A binder for this site on a bacterial RidA family protein had to cover a largely helical surface where charged side chains alternate with small and nonpolar ones. The chemical problem was to pack closely against the nonpolar patches without burying a charge unpaired or placing it beside its like.

Target sequence: MLEHRNPRTLRQPTGTYSQVVTARGGTTVYVAGQVATDPSGAIVGEGDLGAQAGRVFANLRAALEAAGAAPSHVAKLTIYVVGLRAESRDLVNAELREMFGDRPPANTLLGVESLARPEYLLEIDAVAVLD

The starting binder was a nanobody: QVQLVESGGGLVQPGGSLRLSCAASGFTESLGLMNWYRQVPGQGLEWVTSITRGGYAVYADSVKGRFTVSRDNPKSTVSLQMNSLKPEDTGVYYCMARERTSPPPQHWGQGTQVTVSS

In silico complex, binder last:
Amino acid sequence: MLEHRNPRTLRQPTGTYSQVVTARGGTTVYVAGQVATDPSGAIVGEGDLGAQAGRVFANLRAALEAAGAAPSHVAKLTIYVVGLRAESRDLVNAELREMFGDRPPANTLLGVESLARPEYLLEIDAVAVLD
Amino acid sequence: QVQLVESGGGLVQPGGSLRLSCAASGFTESLGLMNWYRQVPGQGLEWVTSITRGGYAVYADSVKGRFTVSRDNPKSTVSLQMNSLKPEDTGVYYCMARERTSPPPQHWGQGTQVTVSS
């Protein structure tokens, strides 16, 4: 059971996230960082953040499904973007809204110098809680 | 097979307006995020805007305030209203969508030419 809260003592969200998510009981699911690879490990959308974002979010959904979880069970995300700028942030926020709707998880979005391989432009991990 | 068909491109003077349209067909489930990209002469492919199924729209900084994206889910169309056009907006505009089923594939239209010159 997740409760999403945006207390008035904090700035209201300016993007696709909740300030606080509380979870009660259940199974905790930890999802490793997902990148834009197919099951063989080949990159999907090399050089193209939009294409990679689509695949990363699809891989996140697949990982959640393997644990019996849905987007609504996700309590926390961390999103890593190589060379984060306003345009890439907006693109990622659109993907978040598409997947999570109006009840998004708590989220940290940050820019990084690089990811595990130079062709990876975006990576996302997650913590979900099942009832 | 998913098909995306763009229309509405043309020649326009600086400061003018154009409205692009993209019609989607052939998908088995609703489409998710719908997008406009452009190929600017001498440059790579540039993301322009995206819109979610719920109508949440985001824009590249270079077009923010001048371009408005909208979509009509029952008709499976996305439109791009382009106002205050500049010569640097010249390019081939592509519609791109992803199905919601399984990754990937991206579906691209053939493109429509927009030329802004005096």
């Amino acid at each position: 059971m997740l409760e999403h809260r945006n207390p008035r003592t904090l700035r209201q969200p300016t993007g696709t996230y909740s300030q606080v998510v509380t979870a009660r009981g259940g199974t905790t699911v930890y999802v490793a960082g997902q990148v834009a690879t197919d099951p063989s490990g080949a990159i999907v959308g090399e050089g193209d953040l939009g294409a990679q974002a689509g695949r990363v979010f699809a891989n996140l959904r697949a990982a959640l499904e393997a644990a019996g979880a849905a987007p609504s069970h996700v309590a926390k995300l961390t999103i890593y973007v190589v060379g984060l700028r306003a345009e890439s942030r907006d693109l990622v926020n659109a993907e978040l809204r598409e997947m999570f709707g109006d009840r998004p998880p708590a989220n940290t979005l940050l820019g990084v110098e690089s990811l595990a391989r130079p062709e990876y432009l975006l990576e996302i991990d997650a913590v979900a809680v099942l009832d | 097979q998913v098909q995306l068909v763009e229309s509405g491109g043309g020649l326009v003077q600086p400061g003018g307006s154009l409205r692009l349209s993209c019609a989607a067909s052939g998908f088995t489930e609703s489409l998710g995020l719908m997008n406009w990209y452009r190929q600017v002469p001498g440059q790579g492919l540039e993301w322009v805007t995206s819109i979610t199924r719920g109508g949440y729209a985001v824009y590249a900084d270079s077009v923010k305030g001048r371009f408005t994206v909208s979509r009509d889910n029952p008709k499976s169309t996305v439109s791009l209203q382009m106002n205050s056009l500049k010569p640097e907006d010249t390019g081939v505009y592509y519609c791109m969508a992803r199905e919601r089923t399984s990754p990937p594939p991206q579906h691209w239209g053939q493109g429509t030419q927009v030329t802004v010159s005096s």

All structures and binding effects here came from computation alone, with nothing measured. Numbering runs sequentially along each chain and follows no antibody scheme. Edits always refer to the binder, and the residues they touched belong to the target. Each mutant was built on the running best, initially the starting design, and compared with it.

## Mutant 1: R53Y+V58I

Both edits fell in CDR2. R53 formed a salt bridge and a backbone hydrogen bond with the target's E98, while V58 lay against D90 and A94. Under this variant, interaction with the target was predicted to be disfavoured. No reliable pose emerged. Tyrosine cannot replace arginine's charge, a plausible cost, although the bulkier isoleucine may have contributed.

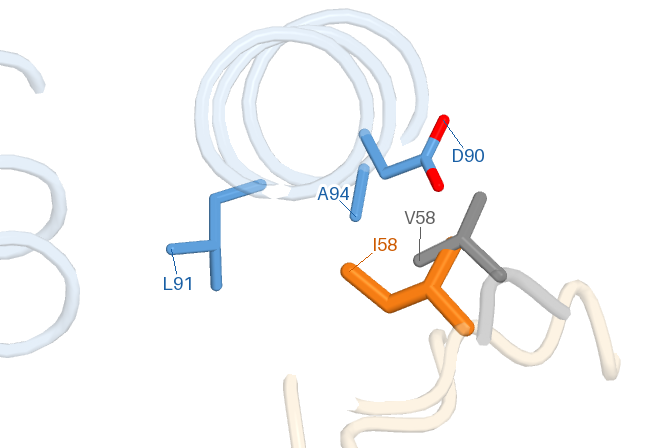
V58I beside the target's D90, L91 and A94, with the old side chain gray, the new one orange and target residues blue. These views use one predicted model apiece and draw its polar contacts as dashes; the discussion ignores those that don't recur across predictions.

## Mutant 2: L33N+T52F

L33 in CDR1 rested on the target's A94 and E95, and T52 in CDR2 on A94, R97 and E98. The variant's predicted affinity sank far below the running best. Its placement was uncertain, but asparagine may have been too polar for this patch, or phenylalanine too large.

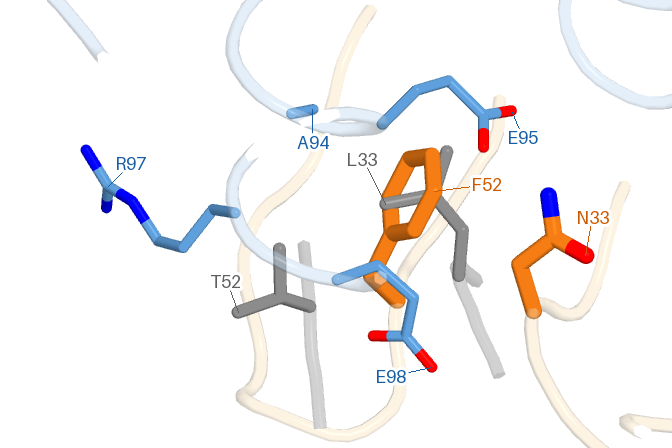
L33N and T52F near the target's A94, E95, R97 and E98.

## Mutant 3: Y56L+R98Y

Y56 in CDR2 covered the target's A94 and R97. The binder's R98, in CDR3, touched G54 and formed a salt bridge with E95. Against the target, this form was predicted to perform far worse than the running best. It could not be placed confidently. Losing a charge pair and a broad aromatic face together offered a likely explanation.

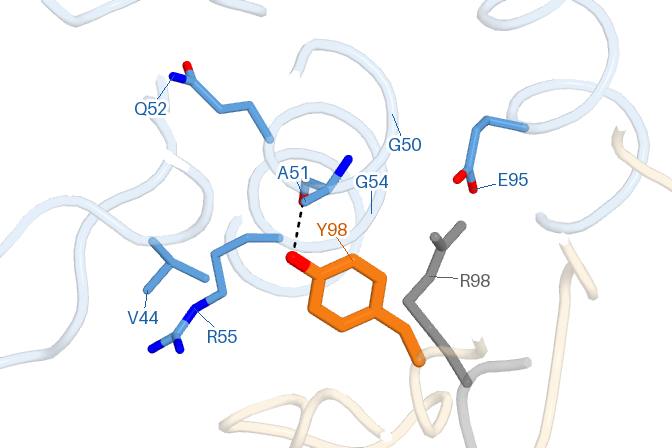
R98Y among the target's G50, A51, G54, R55 and E95.

## Mutant 4: R100H+Q106E

In CDR3, R100 formed a salt bridge with the target's E98, and Q106 touched A51. Computed interaction with the target was essentially unaffected, and the running best stayed. H100 packed against E98 and hydrogen-bonded to it, while E106 only grazed A51. The salt bridge from position 100 thus appeared replaceable.

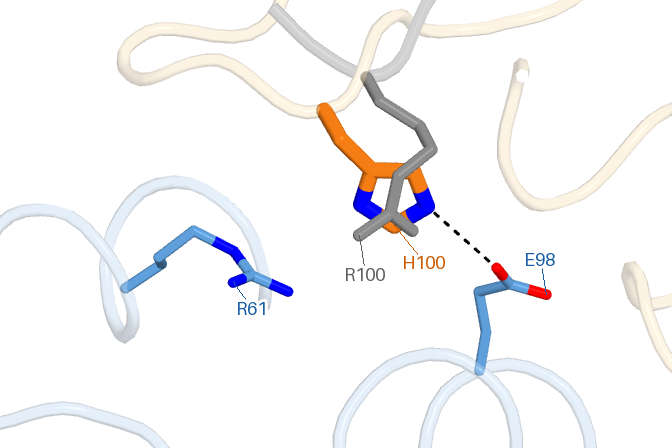
R100H beside the target's R61 and E98.

## Mutant 5: Y56I+Y59F+R100V

Y56 lay on the target's A94 and R97, Y59 in CDR2 brushed D90, and R100 paired with E98. The variant's modelled affinity fell below the running best. No dependable pose was found. Isoleucine lacks tyrosine's flat ring and valine offers E98 no polar partner, so either could have mattered.

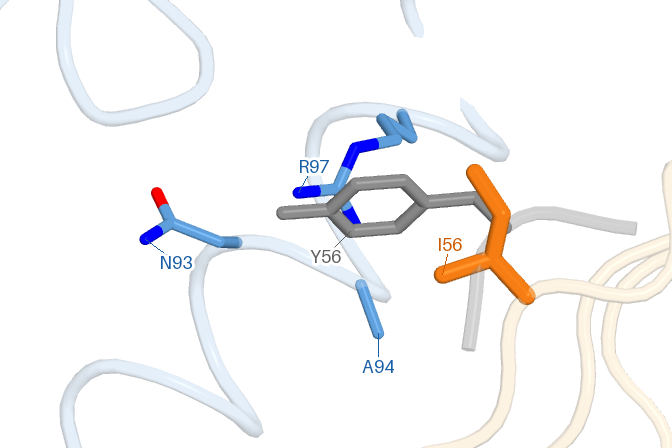
Y56I near the target's N93, A94 and R97.

## Mutant 6: S50N+Y56D

S50 in CDR2 made only slight contact with the target's L91, and Y56 covered A94 and R97. This form was expected to bind worse than the running best. Its pose was unresolved. Aspartate might pair with R97, but it gives up most of the ring's packing surface, which may have cost more.

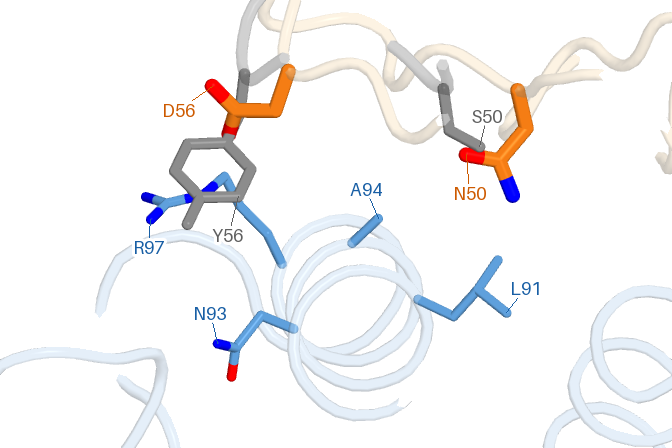
S50N and Y56D near the target's L91, N93, A94 and R97.

## Mutant 7: V58T+P103L

V58 sat against the target's D90 and A94, whereas P103 in CDR3 had no steady contact. Under this variant, predicted interaction was strongly disfavoured, and no trustworthy pose resulted. Threonine keeps valine's shape but trades a methyl for a hydroxyl, which may have spoiled the packing. Leucine could also have altered the loop.

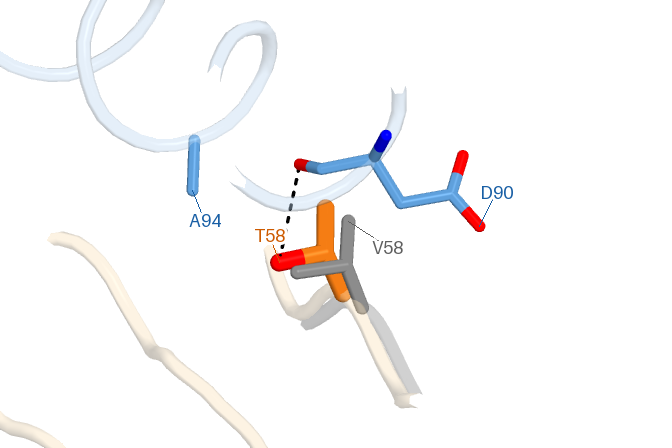
V58T beside the target's D90 and A94.

## Mutant 8: Y59P+R98Q

Y59 brushed the target's D90, and the binder's R98 touched G54 and paired with E95. Predicted affinity dropped far below the running best, with no convincing placement. Glutamine cannot form the salt bridge, and proline removes a backbone hydrogen-bond donor, so lost charge and a disturbed fold were both possible causes.

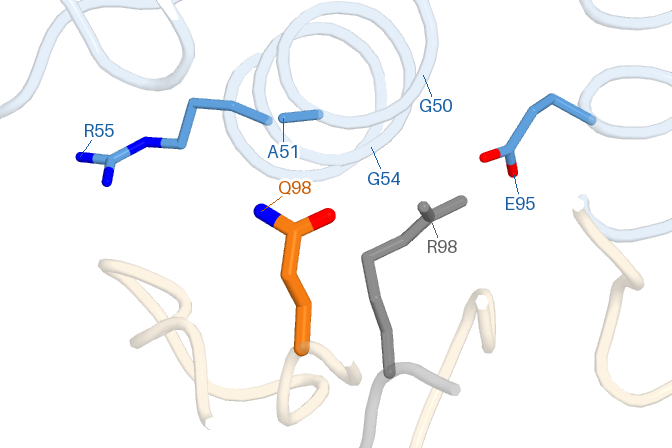
R98Q among the target's G50, A51, G54, R55 and E95.

## Mutant 9: P103D+P104A

Neither of these CDR3 prolines touched the target steadily. This form was predicted to perform better than the running best, and both edits were carried forward. D103 made a backbone hydrogen bond to the target's R55, A104 grazed R55 and A58, and the binder's S102 now reached A62. Removing two rigid prolines probably let the loop settle against the helix.

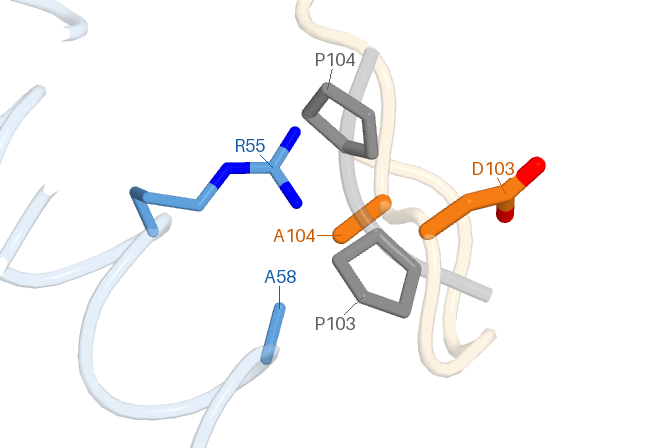
P103D and P104A near the target's R55 and A58, with the old binder laid onto the new pose.

## Mutant 10: L33A+T52V

In the new running best, L33 touched the target's A94, E95 and E98, and T52 touched A94 and E98. Interaction was computed to be strongly disfavoured, and the pose was uncertain. Alanine may have left a gap, while valine removed a hydroxyl that could have suited the polar surroundings.

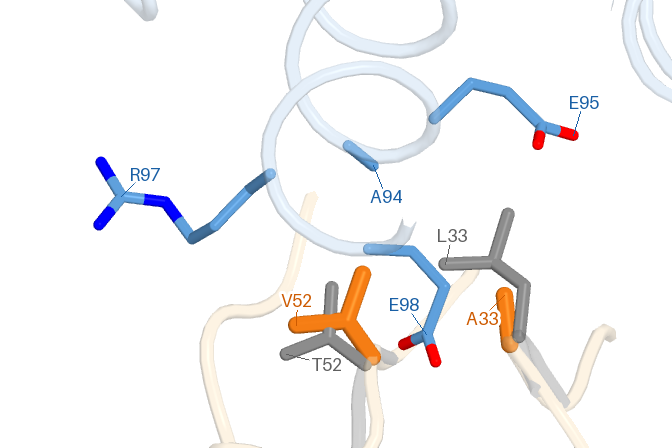
L33A and T52V near the target's A94, E95, R97 and E98, with the variant laid onto the earlier design's pose.

## Mutant 11: S50A+R100Q

S50 had no steady contact. R100 paired with the target's E98 but also sat close to the positively charged R61. The variant's predicted affinity rose above the running best, and both edits were kept. A50 remained out of contact, and Q100 lightly touched R61 and E98. Relief of repulsion may have repaid the lost salt bridge, though an indirect effect of A50 could not be excluded.

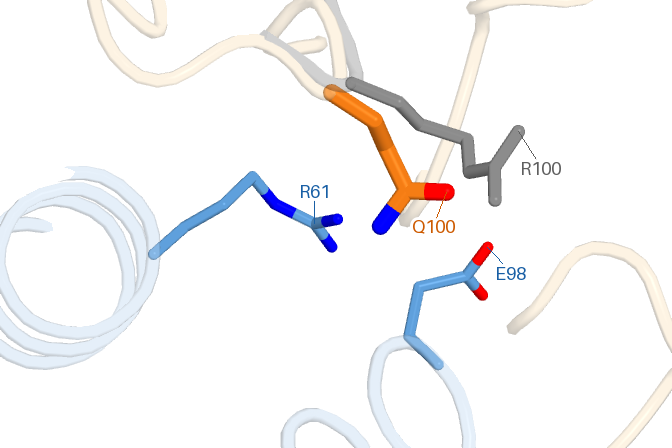
R100Q beside the target's R61 and E98.

## Mutant 12: R53K+Y56D

R53 now held the target's E98 through packing, a salt bridge and hydrogen bonds involving both backbones. Y56 lay on A94 and R97. This form was modelled as binding far worse than the running best. K53 retained only its backbone hydrogen bond, D56 formed a salt bridge with R97, and the binder's L33 gained contact with E98. The new charge pair apparently could not make up for the lost arginine and ring contacts.

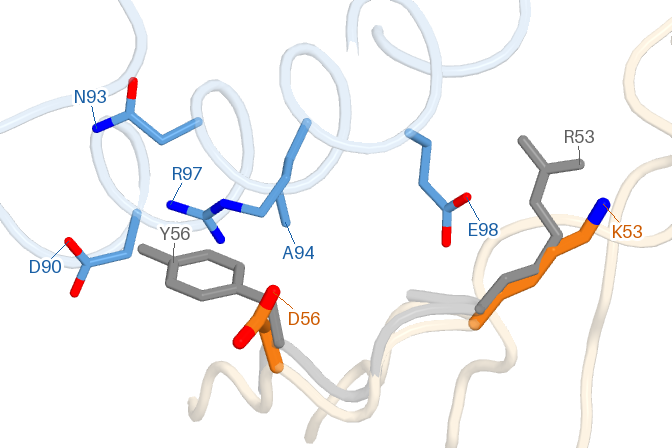
R53K and Y56D near the target's N93, A94, R97 and E98.

## Mutant 13: Y56F+V58K

Y56 covered the target's A94 and R97, and V58 touched D90 and A94. Under this variant, interaction was expected to be heavily disfavoured. No credible pose appeared. Lysine may have fitted valine's compact site poorly despite the nearby D90, or the tyrosine hydroxyl may have mattered.

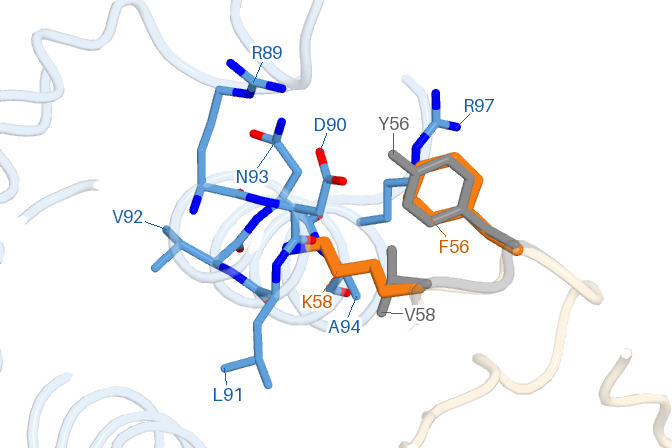
Y56F and V58K near the target's D90, L91, A94 and R97, with the variant laid onto the earlier design's pose.

## Mutant 14: G32R+T101L

G32 in CDR1 skimmed the target's E98, and T101 in CDR3 skimmed A58 and R61. Computed affinity sank far below the running best. R32 packed on E98 but approached the like-charged R61, and L101 made no steady contact. The binder's S102 gained contact with R61, but hydrogen bonds from its framework Y37 to D48 and from D103 to R55 were lost. Repulsion may have shifted the interface.

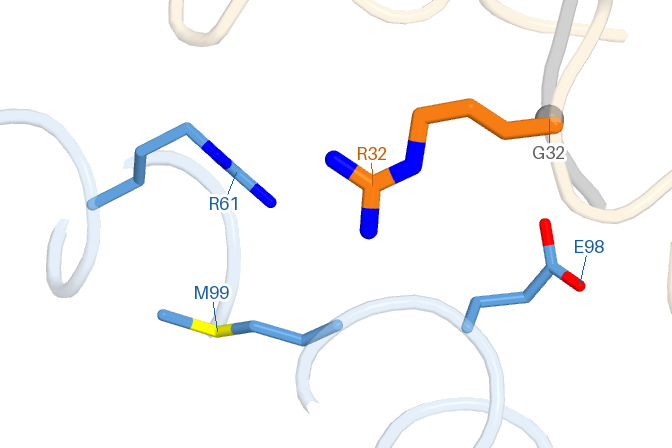
G32R near the target's R61, E98 and M99.

## Mutant 15: V58T+Q100R+S102A

V58 touched the target's D90 and A94, Q100 grazed R61 and E98, and S102 packed on A62 and hydrogen-bonded to E65. This form was predicted to perform far worse than the running best, and its pose was unreliable. A more polar residue 58, a restored charge near R61 and the missing serine hydroxyl were all plausible causes.

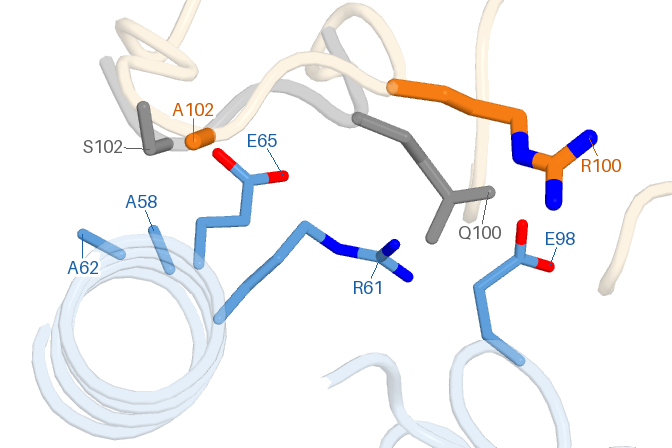
Q100R and S102A near the target's R61, A62, E65 and E98.

## Mutant 16: T52V+R53K+S102G

T52 touched the target's A94, R53 gripped E98, and S102 engaged A62 and E65. Modelled interaction was strongly disfavoured, with no settled placement. Two hydroxyls and arginine's branched hydrogen-bonding group disappeared together, so the likely loss of polar contacts could not be traced to one edit.

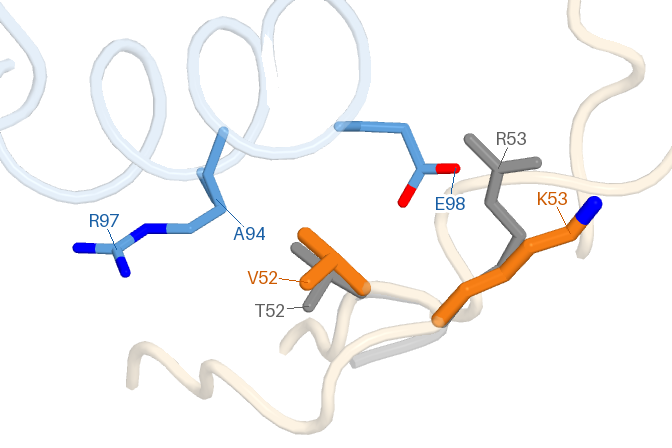
T52V and R53K near the target's A94, R97 and E98.

## Mutant 17: Y56M+D103N

Y56 lay on the target's A94 and R97, and D103 made its backbone hydrogen bond to R55. The variant's expected affinity fell below the running best. M56 packed against N93, A94 and R97, but N103 had no steady contact. Aspartate's charge may have helped hold the loop near R55, and flexible methionine may have been an imperfect substitute for a ring.

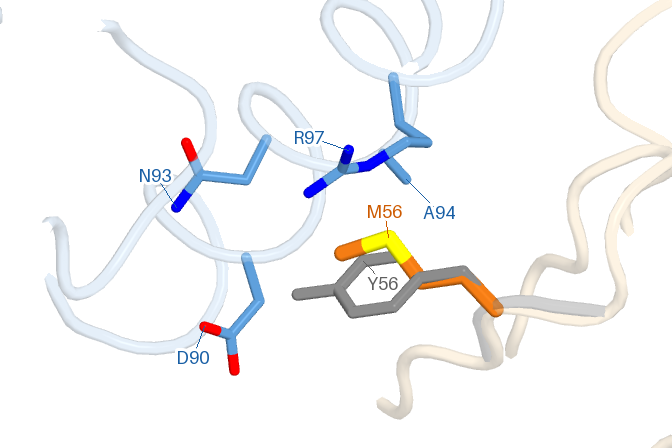
Y56M near the target's D90, N93, A94 and R97.

## Mutant 18: S30R+L33I+Y59I

S30 in CDR1 had no steady contact, L33 by now touched only the target's E95, and Y59 brushed E87. This form was predicted to bind better than the running best, and all three edits were kept. I33 packed on A94, E95 and E98, while R30 stayed out of contact and I59 still only brushed E87. Elsewhere in the binder, S102 gained contact with R61, V58 lost A94, and framework K64 lost its salt bridge with D90. Isoleucine's fit at position 33 was a plausible source of the gain, though it was not tested alone.

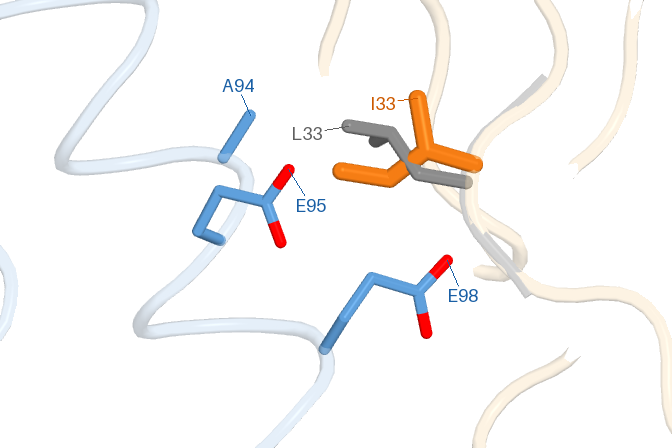
L33I beside the target's A94, E95 and E98.

## What the target wanted

Mutant 18 was the overall best. It carried S30R+L33I+S50A+Y59I+R100Q+P103D+P104A and was predicted to bind far better than the start, with a confidently modelled interface.

Final sequence: QVQLVESGGGLVQPGGSLRLSCAASGFTERLGIMNWYRQVPGQGLEWVTAITRGGYAVIADSVKGRFTVSRDNPKSTVSLQMNSLKPEDTGVYYCMAREQTSDAPQHWGQGTQVTVSS

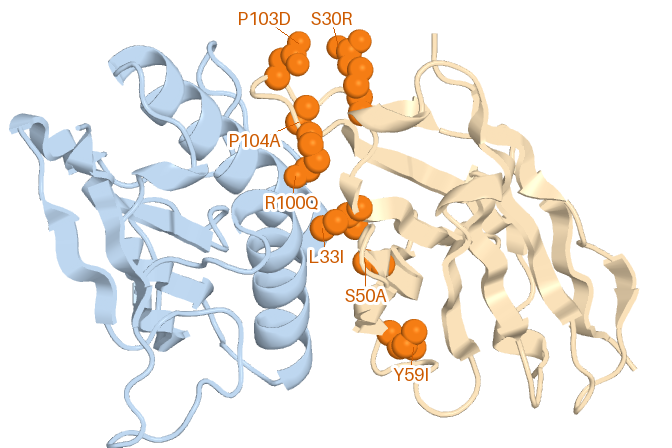
The whole final complex, with the target pale blue, the binder pale orange and side chains that differ from the start as orange spheres.

Because edits always came in groups, preferences at single positions remained inferences. The predictions favoured arginines at binder positions 53 and 98, paired with the target's E98 and E95 respectively. Around the target's A94, they favoured a branched nonpolar side chain at 33, a small threonine at 52 and tyrosine at 56, with valine at 58 against D90 and L91.

In CDR3, they favoured neutral, polar glutamine at 100, serine at 102 for the target's E65, and aspartate followed by alanine at 103 and 104, near R55. The unedited framework completed the interface: Y37 hydrogen-bonded to the target's D48, W47 packed on E87 and L91, and D61 paired with R85 despite lying near the like-charged E87.

The predictions argued against adding positive charge beside the target's R61, replacing the arginines at 53 and 98, or trading close packing for a new charge pair. Every mutant that changed binder position 52, 53, 56, 58 or 98 lost predicted affinity, whereas the gains came mostly from edits to residues that had little contact or an unfavourable neighbour.